Mutating a minibinder against a plasmid stabilization protein

The starting design was a helical minibinder of 68 residues, modelled against a plasmid stabilization protein from Alphaproteobacteria. All structures and outcomes here were computed rather than measured, and real binding may differ.

Target sequence: MKTVEIKQRAMDDLREISDYIARDDPSQAESYIAELLKRIAWVGDNPLLYRVRLRWKYDLRIAHHGRYQIVYRADDVSVVILRVAHSSRDLNALLEEIE

Starting binder: MEEEEKEKEELKKLEKIIEELEKKNKLSKGARILLSIAKQFVKDFPEKGSSDGLLQILQAVIAFIAED

The two are predicted to dock like this:
């Protein structure tokens, strides 16, 4: 069993996505974010099913839910959620903020 | 098992924290949505056969809102 950690930046991402969708449709925001959280939980349980997509300081993997990407890493002991962002966002720019 | 008893204890703690956070006046819409979702997951957790990953995520979300 691996430890699942959500970095502060990824939590901020989730809150911001929630705020954004809720401006137009609070019910849709609740439903969509619930599905995102379920996907993140599934990634925590199945971290190696998504192949490595980018080699930065470490191997990064990307899981998808609709137009959103869950950027994470995993090793033998942990799964770390680094960012959650709309797929239109520049991945390199997102990674610079993690540093 | 003893793991199930520890899980129930943790869920009870999360429910109490959620109740206290619901009384806050200054939560953003996004934070209230996250809190509402966490509340529903904690309520459904025992029956839906959740994973350790979900429990850890719930703990992280609730802690995040509490620090906000």
């Amino acid at each position: 069993m691996k430890t699942v950690e959500i970095k502060q930046r990824a939590m901020d991402d989730l809150r911001e996505i929630s705020d954004y969708i809720a401006r137009d449709d609070p019910s849709q925001a609740e439903s969509y974010i619930a599905e995102l959280l379920k996907r993140i939980a599934w990634v925590g349980d199945n971290p190696l099913l998504y192949r490595v997509r980018l080699r930065w300081k470490y191997d990064l993997r990307i899981a998808h839910h609709g137009r959103y990407q869950i950027v994470y890493r995993a090793d033998d002991v942990s799964v770390v959620i680094l960012r959650v962002a709309h797929s239109s966002r520049d991945l390199n720019a997102l990674l610079e903020e993690i540093e | 098992m003893e793991e199930e008893e520890k899980e129930k204890e943790e869920l009870k703690k999360l429910e109490k924290i959620i109740e206290e956070l619901e009384k806050k006046n200054k939560l953003s819409k996004g934070a209230r949505i996250l809190l509402s979702i966490a509340k529903q997951f904690v309520k459904d957790f025992p029956e839906k056969g959740s994973s350790d990953g979900l429990l850890q995520i719930l703990q992280a979300v609730i802690a995040f809102i509490a620090e906000d």

The binder met the target with its second and third helices. On helix 2, Ile33, Leu34, Ile37 and Phe41 lay against the target's helices, while the Gly30 backbone and Ser36 hydrogen-bonded to target Asp19 and Glu30, respectively. On helix 3, Leu54, Ile57, Ala60, Val61 and Phe64 covered a largely nonpolar surface that included target Ile6, Met11, Ile40 and Ala41. Binder Gln56 bonded to the backbone at the target's N-terminal strand, and binder Ser51 and Gly53 to target Asp45. Each trial was compared with the best design so far, called the reference, and only improvements were carried forward.

1. I37G+Q56H+I57L was set against the reference, and its predicted binding was far inferior. The variant could not be placed reliably on the target. Glycine removed the side chain that had met target Glu30, Ile33 and Ala34, histidine replaced the amide bonded to the backbone of target Lys2 and Val4, and leucine changed the branching against target Ile6, Ile40 and Ala41. Any of these could have been responsible.

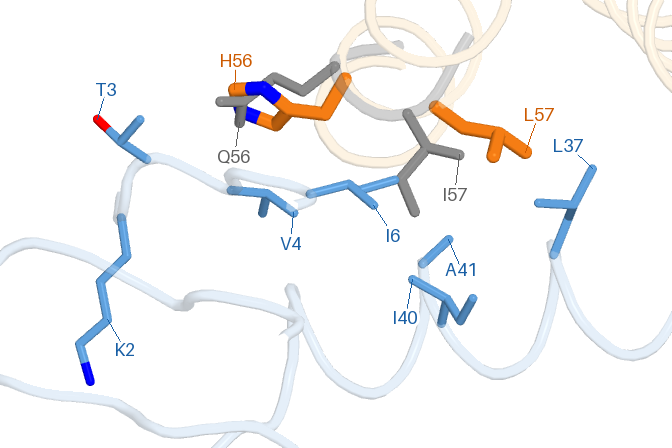
I57L and Q56H overlaid on the reference pose near target Lys2, Val4, Ile6 and Ile40, with old side chains gray, new ones orange and target residues blue. The close-ups each come from a single predicted structure, whose polar contacts are dashed; the description keeps to bonds found in a majority of the models.

2. A60N left predicted binding about as it was. Alanine on helix 3 had simply rested against target Ile6. Asparagine kept that contact and hydrogen-bonded to the backbone of target Val4 and Ile6. An amide suits a strand edge, but the cost of taking it out of water may have offset the new bonds.

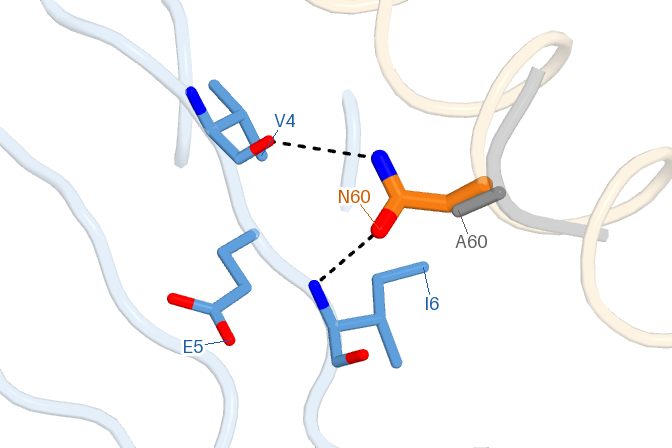
A60N beside target Val4, Glu5 and Ile6.

3. K29T left the modelled complex about as stable as before. Lysine on helix 2 had only grazed target Asp19, and threonine grazed both Asp19 and Ala22. The positive charge apparently contributed little at this rim position.

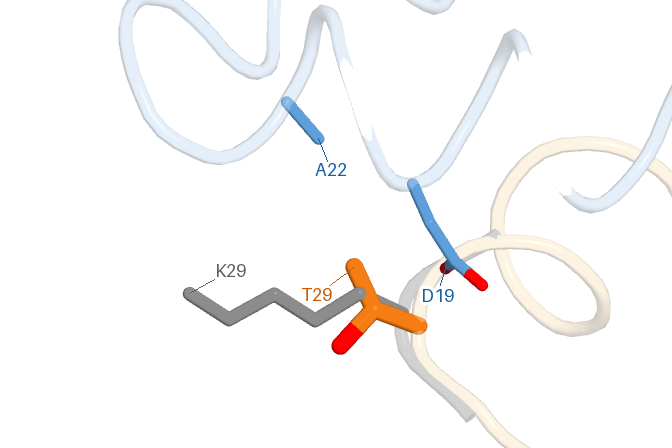
K29T near target Asp19 and Ala22.

4. With S36R, the binder was predicted to hold the target much as the reference did. Serine's hydrogen bond to target Glu30 became a salt bridge, with the arginine also lying against that residue. The charges were complementary, but ion pairs exposed to water often bring little net gain.

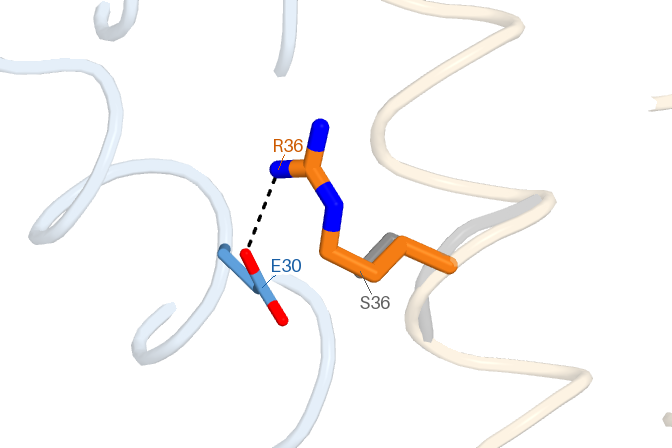
S36R with target Glu30.

5. K16A+Q40K was indistinguishable from the reference in predicted binding. Binder position 16, on helix 1, made no lasting contact with either side chain. On helix 2, Lys40 formed a salt bridge to target Glu30 where glutamine had had no steady partner. As in trial 4, offering this glutamate a positive charge brought no evident benefit.

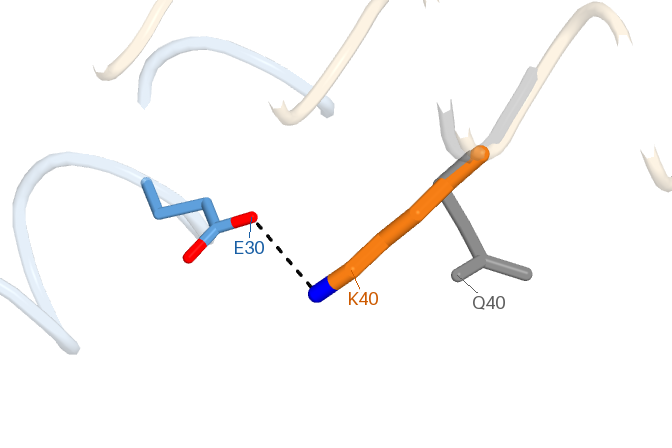
Q40K with target Glu30.

6. D52I+L54V+F64V greatly weakened predicted binding, and no dependable pose emerged. On helix 3, Asp52 had touched target Met1, Leu54 had covered target Ala41, and Phe64 had spanned target Gln8, Met11 and Arg15. The smaller valines may have left nonpolar surface uncovered, and three new β-branched residues may have strained the helix.

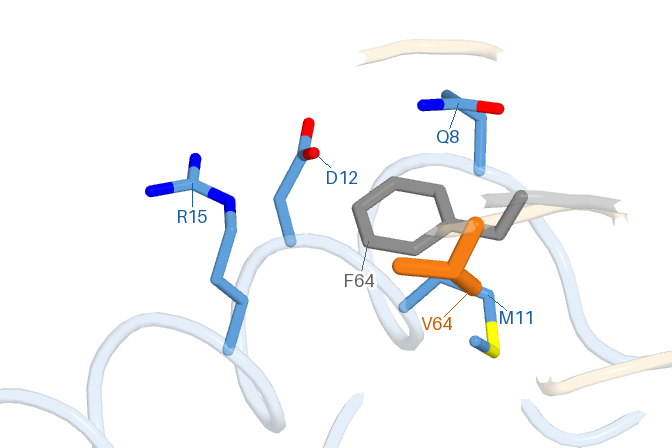
F64V overlaid on the reference pose near target Gln8, Met11, Asp12 and Arg15.

7. F41D+I57F severely destabilized the modelled complex, leaving the binder's position uncertain. Aspartate put a charge where Phe41 had lain over target Ala34, Leu37 and Lys38. Phenylalanine put a bulky ring where Ile57 had fitted among target Ile6, Ile40 and Ala41. A buried charge and crowding were both plausible causes.

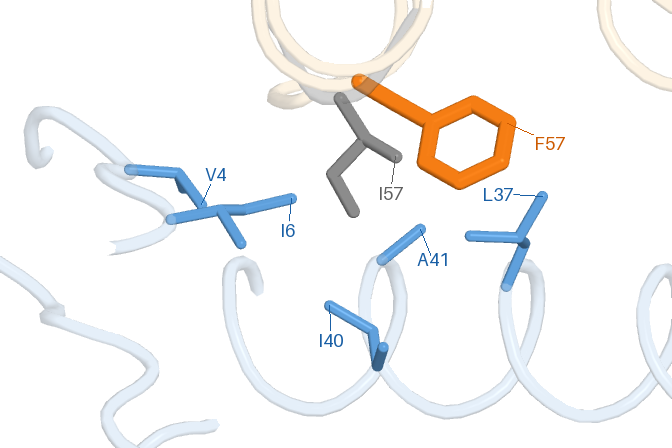
I57F overlaid on the reference pose near target Ile6, Leu37, Ile40 and Ala41.

8. With F41L+G53H, predicted binding was about as tight as in the reference. Leu41 kept target Ala34 and Leu37 but no longer reached Lys38. Gly53 had offered only a backbone bond to target Asp45, whereas histidine touched target Met1, Val4, Ala41 and Gly44 and bonded to Asp45 and the Lys2 backbone. Binder Gln56 lost its own bond to Lys2, and binder Ile33 shifted to target Ser18 and Ala22. Gains and losses may have cancelled.

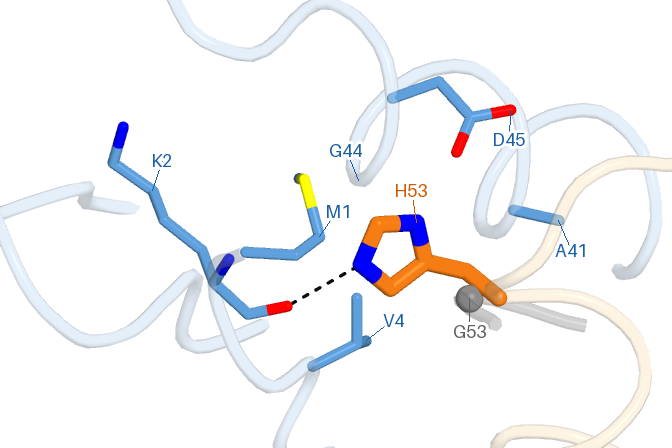
G53H among target Met1, Lys2, Val4, Ala41, Gly44 and Asp45.

9. K29N+G30N+D68Y fell far below the reference in predicted binding and gave no trustworthy pose. Binder Lys29 and Asp68 had only brushed target Asp19 and Arg15, respectively. Gly30, however, sat close enough to bond to target Asp19 through its backbone, so a side chain there may not have fitted. That change was not tested alone.

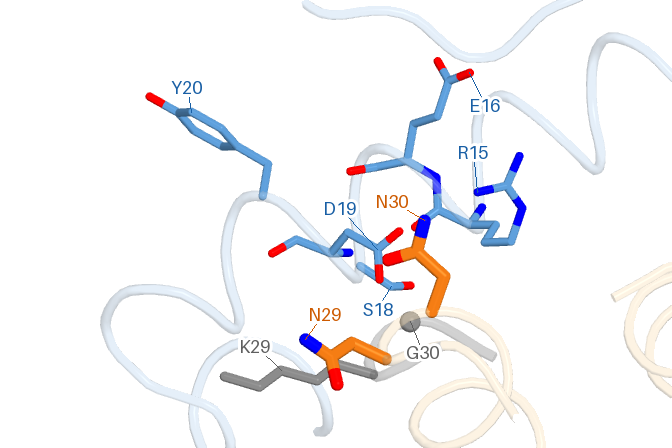
G30N and K29N overlaid on the reference pose near target Arg15, Ser18 and Asp19.

10. G53S+I57V+F64W strengthened predicted binding and became the reference. Ser53 fitted against target Ala41 and Gly44 and hydrogen-bonded to both the side chain and backbone of Asp45. Val57 kept isoleucine's partners and added target Leu37, which binder Val61 now also reached. Trp64 covered target Met11 and Arg15 but gave up Gln8. Helix 3 may have seated more closely, though no single mutation could be credited.

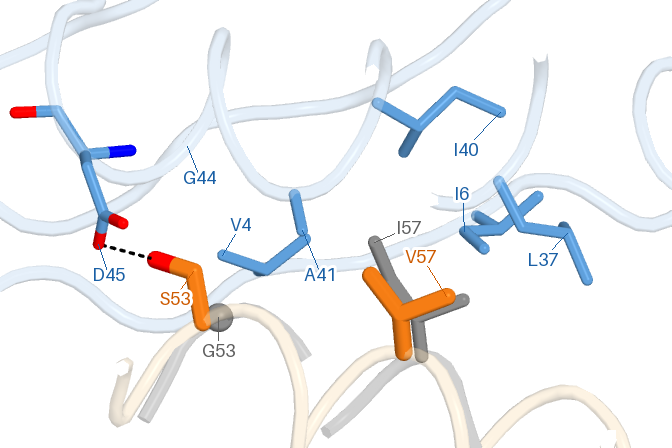
I57V and G53S with target Ile6, Leu37, Ile40, Ala41, Gly44 and Asp45.

11. I37V stabilized the modelled complex and was carried forward. Valine met the same target residues as isoleucine: Glu30, Ile33 and Ala34. The gains appeared nearby, where binder Ile33 reached target Ser18, and binder Leu34 reached target Leu14 and Ile33. Trimming one carbon probably let helix 2 settle closer while keeping the nonpolar contact that glycine, in trial 1, could not have supplied.

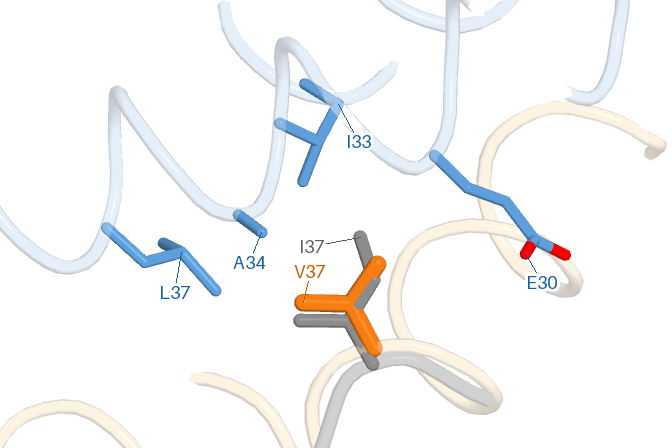
I37V against target Glu30, Ile33, Ala34 and Leu37.

12. With E10L, the binder was expected to bind much like the reference. Neither glutamate nor leucine at this helix 1 position engaged the target, so the added hydrophobicity had nothing there to act on.

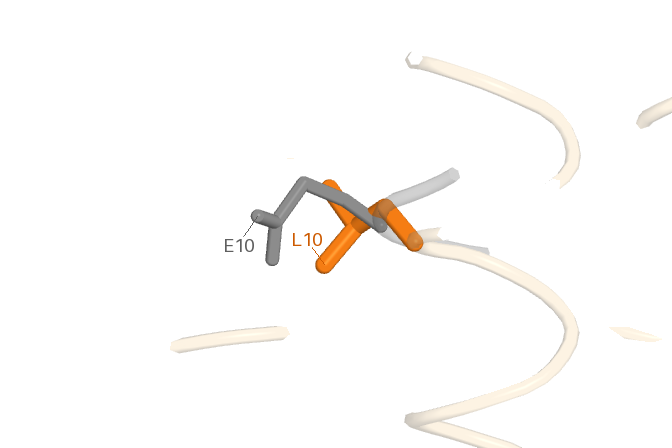
E10L, with no target residue close enough to be drawn.

13. K29L+L34N+F41L matched the reference in predicted binding. Leu29 rested on target Ala22, as lysine had in this reference. Asn34 exchanged leucine's contacts with target Leu14, Arg15 and Ile33 for a hydrogen bond to Ser18, and Leu41 retained only target Leu37. Binder Ile33 gained target Ala22, while binder Ala60 lost target Ile6. The contacts did not readily explain why so much lost packing was tolerated.

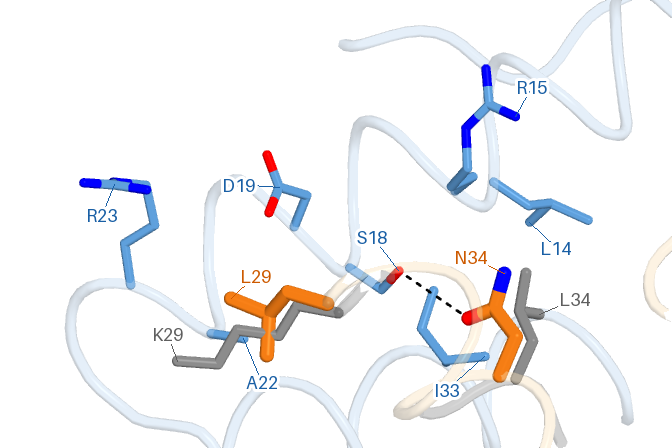
L34N and K29L near target Leu14, Arg15, Ser18, Ala22 and Ile33.

14. A60N+D68Q strengthened predicted binding, and both mutations entered the reference. Asn60 again bonded to the backbone of target Val4 and Ile6, and now lay against Glu5 as well as Ile6. At the binder's C-terminus, Asp68 had lacked a steady partner, and glutamine only skimmed target Gln8. Since A60N alone had been neutral in trial 2, the gain could have come from the altered background, from removing the aspartate's charge, or from both mutations together.

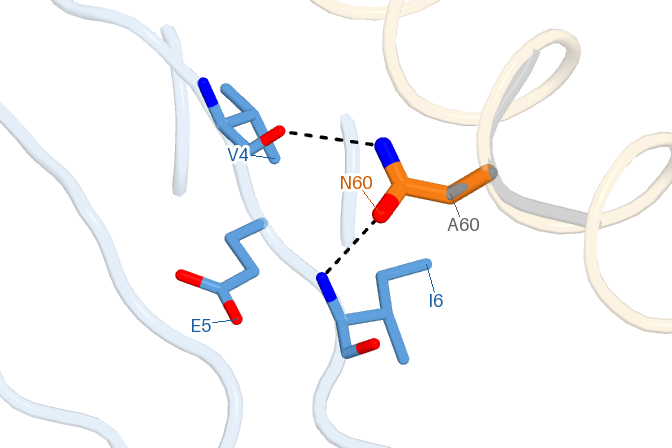
A60N along target Val4, Glu5 and Ile6.

15. S28D+S36R+Q59K left the stability of the modelled complex essentially unchanged. Asp28, in the loop before helix 2, turned a glancing contact with target Arg15 into a salt bridge. Arg36 again paired with target Glu30, and position 59 stayed out of contact. The binder's Gly30 bond moved from target Asp19 to Ser18, and binder Leu34 lost target Ile33, which may have offset any electrostatic gain.

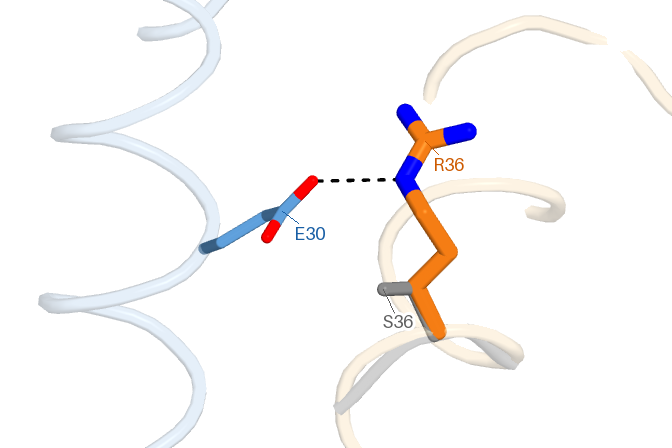
S36R beside target Glu30.

16. With S28D+K29T+D52N, predicted affinity stayed close to that of the reference. Asp28 again paired with target Arg15, Thr29 traded lysine's contact with target Ala22 for fainter ones, and Asn52 touched target Met1 as aspartate had. Binder Gly30 and Leu34 changed as in trial 15, suggesting that the shared S28D shifted helix 2.

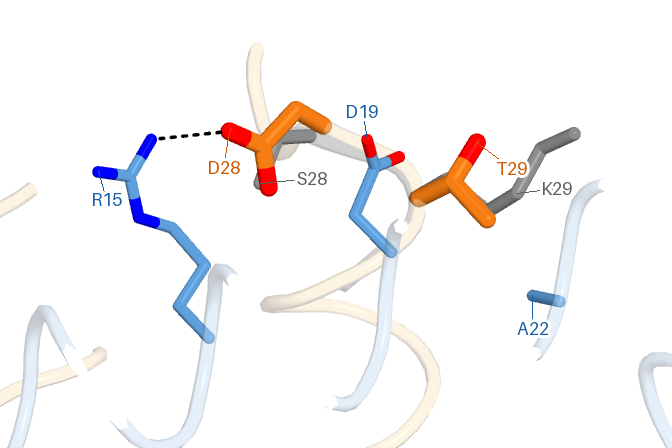
K29T and S28D near target Arg15, Asp19 and Ala22.

17. F41Y+W64M+Q68N was inferior to the reference in predicted binding. Tyr41 stayed against target Ala34 and bonded to its backbone, but lost Leu37 and Lys38. Met64 kept target Met11 and picked up Gln8, but left Arg15. Asn68 made no lasting contact, and binder Lys29 lost target Ala22. Reduced coverage at positions 41 and 64 was a plausible cause, although Leu41 had also shed contacts in trial 13 without an overall penalty.

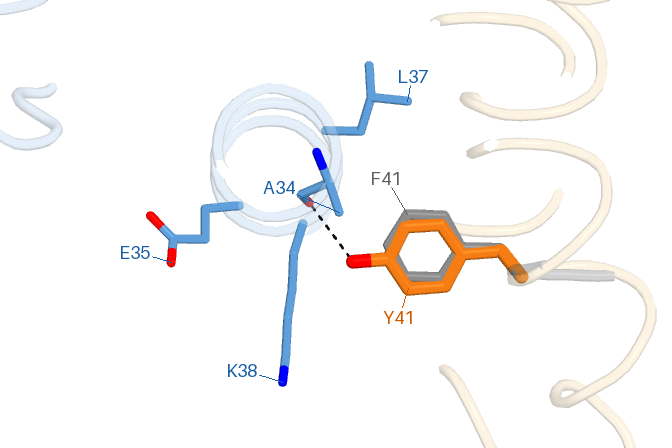
F41Y near target Ala34, Glu35, Leu37 and Lys38.

18. S53Q+L54W+Q56K weakened predicted binding. Gln53 gave up serine's hydrogen bonds to target Gly44 and Asp45 and bonded instead to the backbone of target Lys2 and Val4. Lys56 lost glutamine's bonds to that backbone and touched only target Thr3. Trp54 spread beyond target Ala41 to Leu37 and Lys38, while binder Val57 lost target Ile40. New bonds from binder Ser51, Asp52 and Trp64 apparently did not compensate for this rearrangement of helix 3.

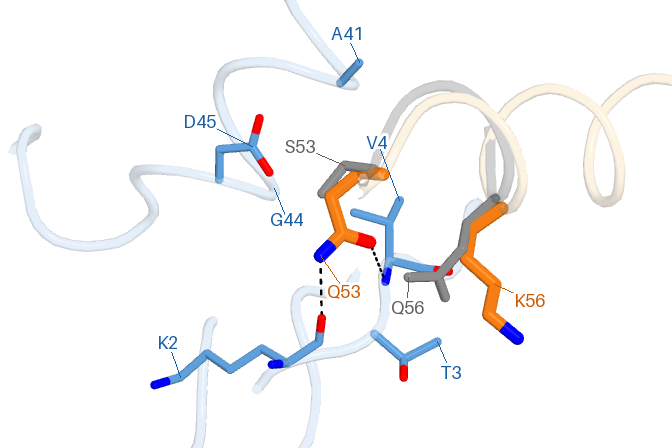
S53Q and Q56K with target Lys2, Thr3, Val4, Gly44 and Asp45.

The best design was that of trial 14, carrying I37V+G53S+I57V+A60N+F64W+D68Q. It was predicted to bind far better than the start, with a confidently modelled interface.

Final binder: MEEEEKEKEELKKLEKIIEELEKKNKLSKGARILLSVAKQFVKDFPEKGSSDSLLQVLQNVIAWIAEQ

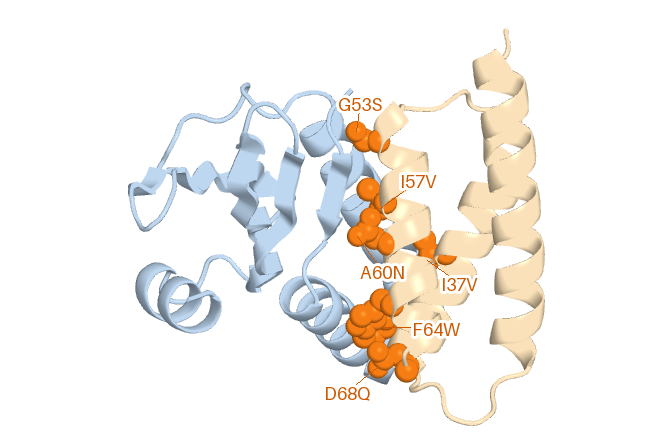
The whole final complex, with the target pale blue, the binder pale orange and the side chains that differ from the start as orange spheres.

The predictions favored compact nonpolar side chains at the center of the interface: binder Val37 against target Glu30, Ile33 and Ala34, and binder Val57 among target Ile6, Leu37, Ile40 and Ala41, supported by binder Leu54 and Val61. Aromatic rings suited the flanks, with binder Trp64 over target Met11 and Arg15, and binder Phe41 over target Ala34, Leu37 and Lys38, where leucine was also tolerated. Neutral polar residues suited the edges, with binder Ser53 bonding to target Asp45, and binder Gln56 and Asn60 to the backbone of the target's strand. Of the retained mutations, only I37V improved the prediction in a trial of its own.

Added salt bridges to target Glu30 or Arg15 and changes to helix 1 brought no predicted gain. The changes to avoid, all inferred from combined mutations, were a side chain at binder position 30, glycine at 37, a charge at 41, a bulky ring at 57, a smaller nonaromatic residue at 64 and loss of the amide at 56.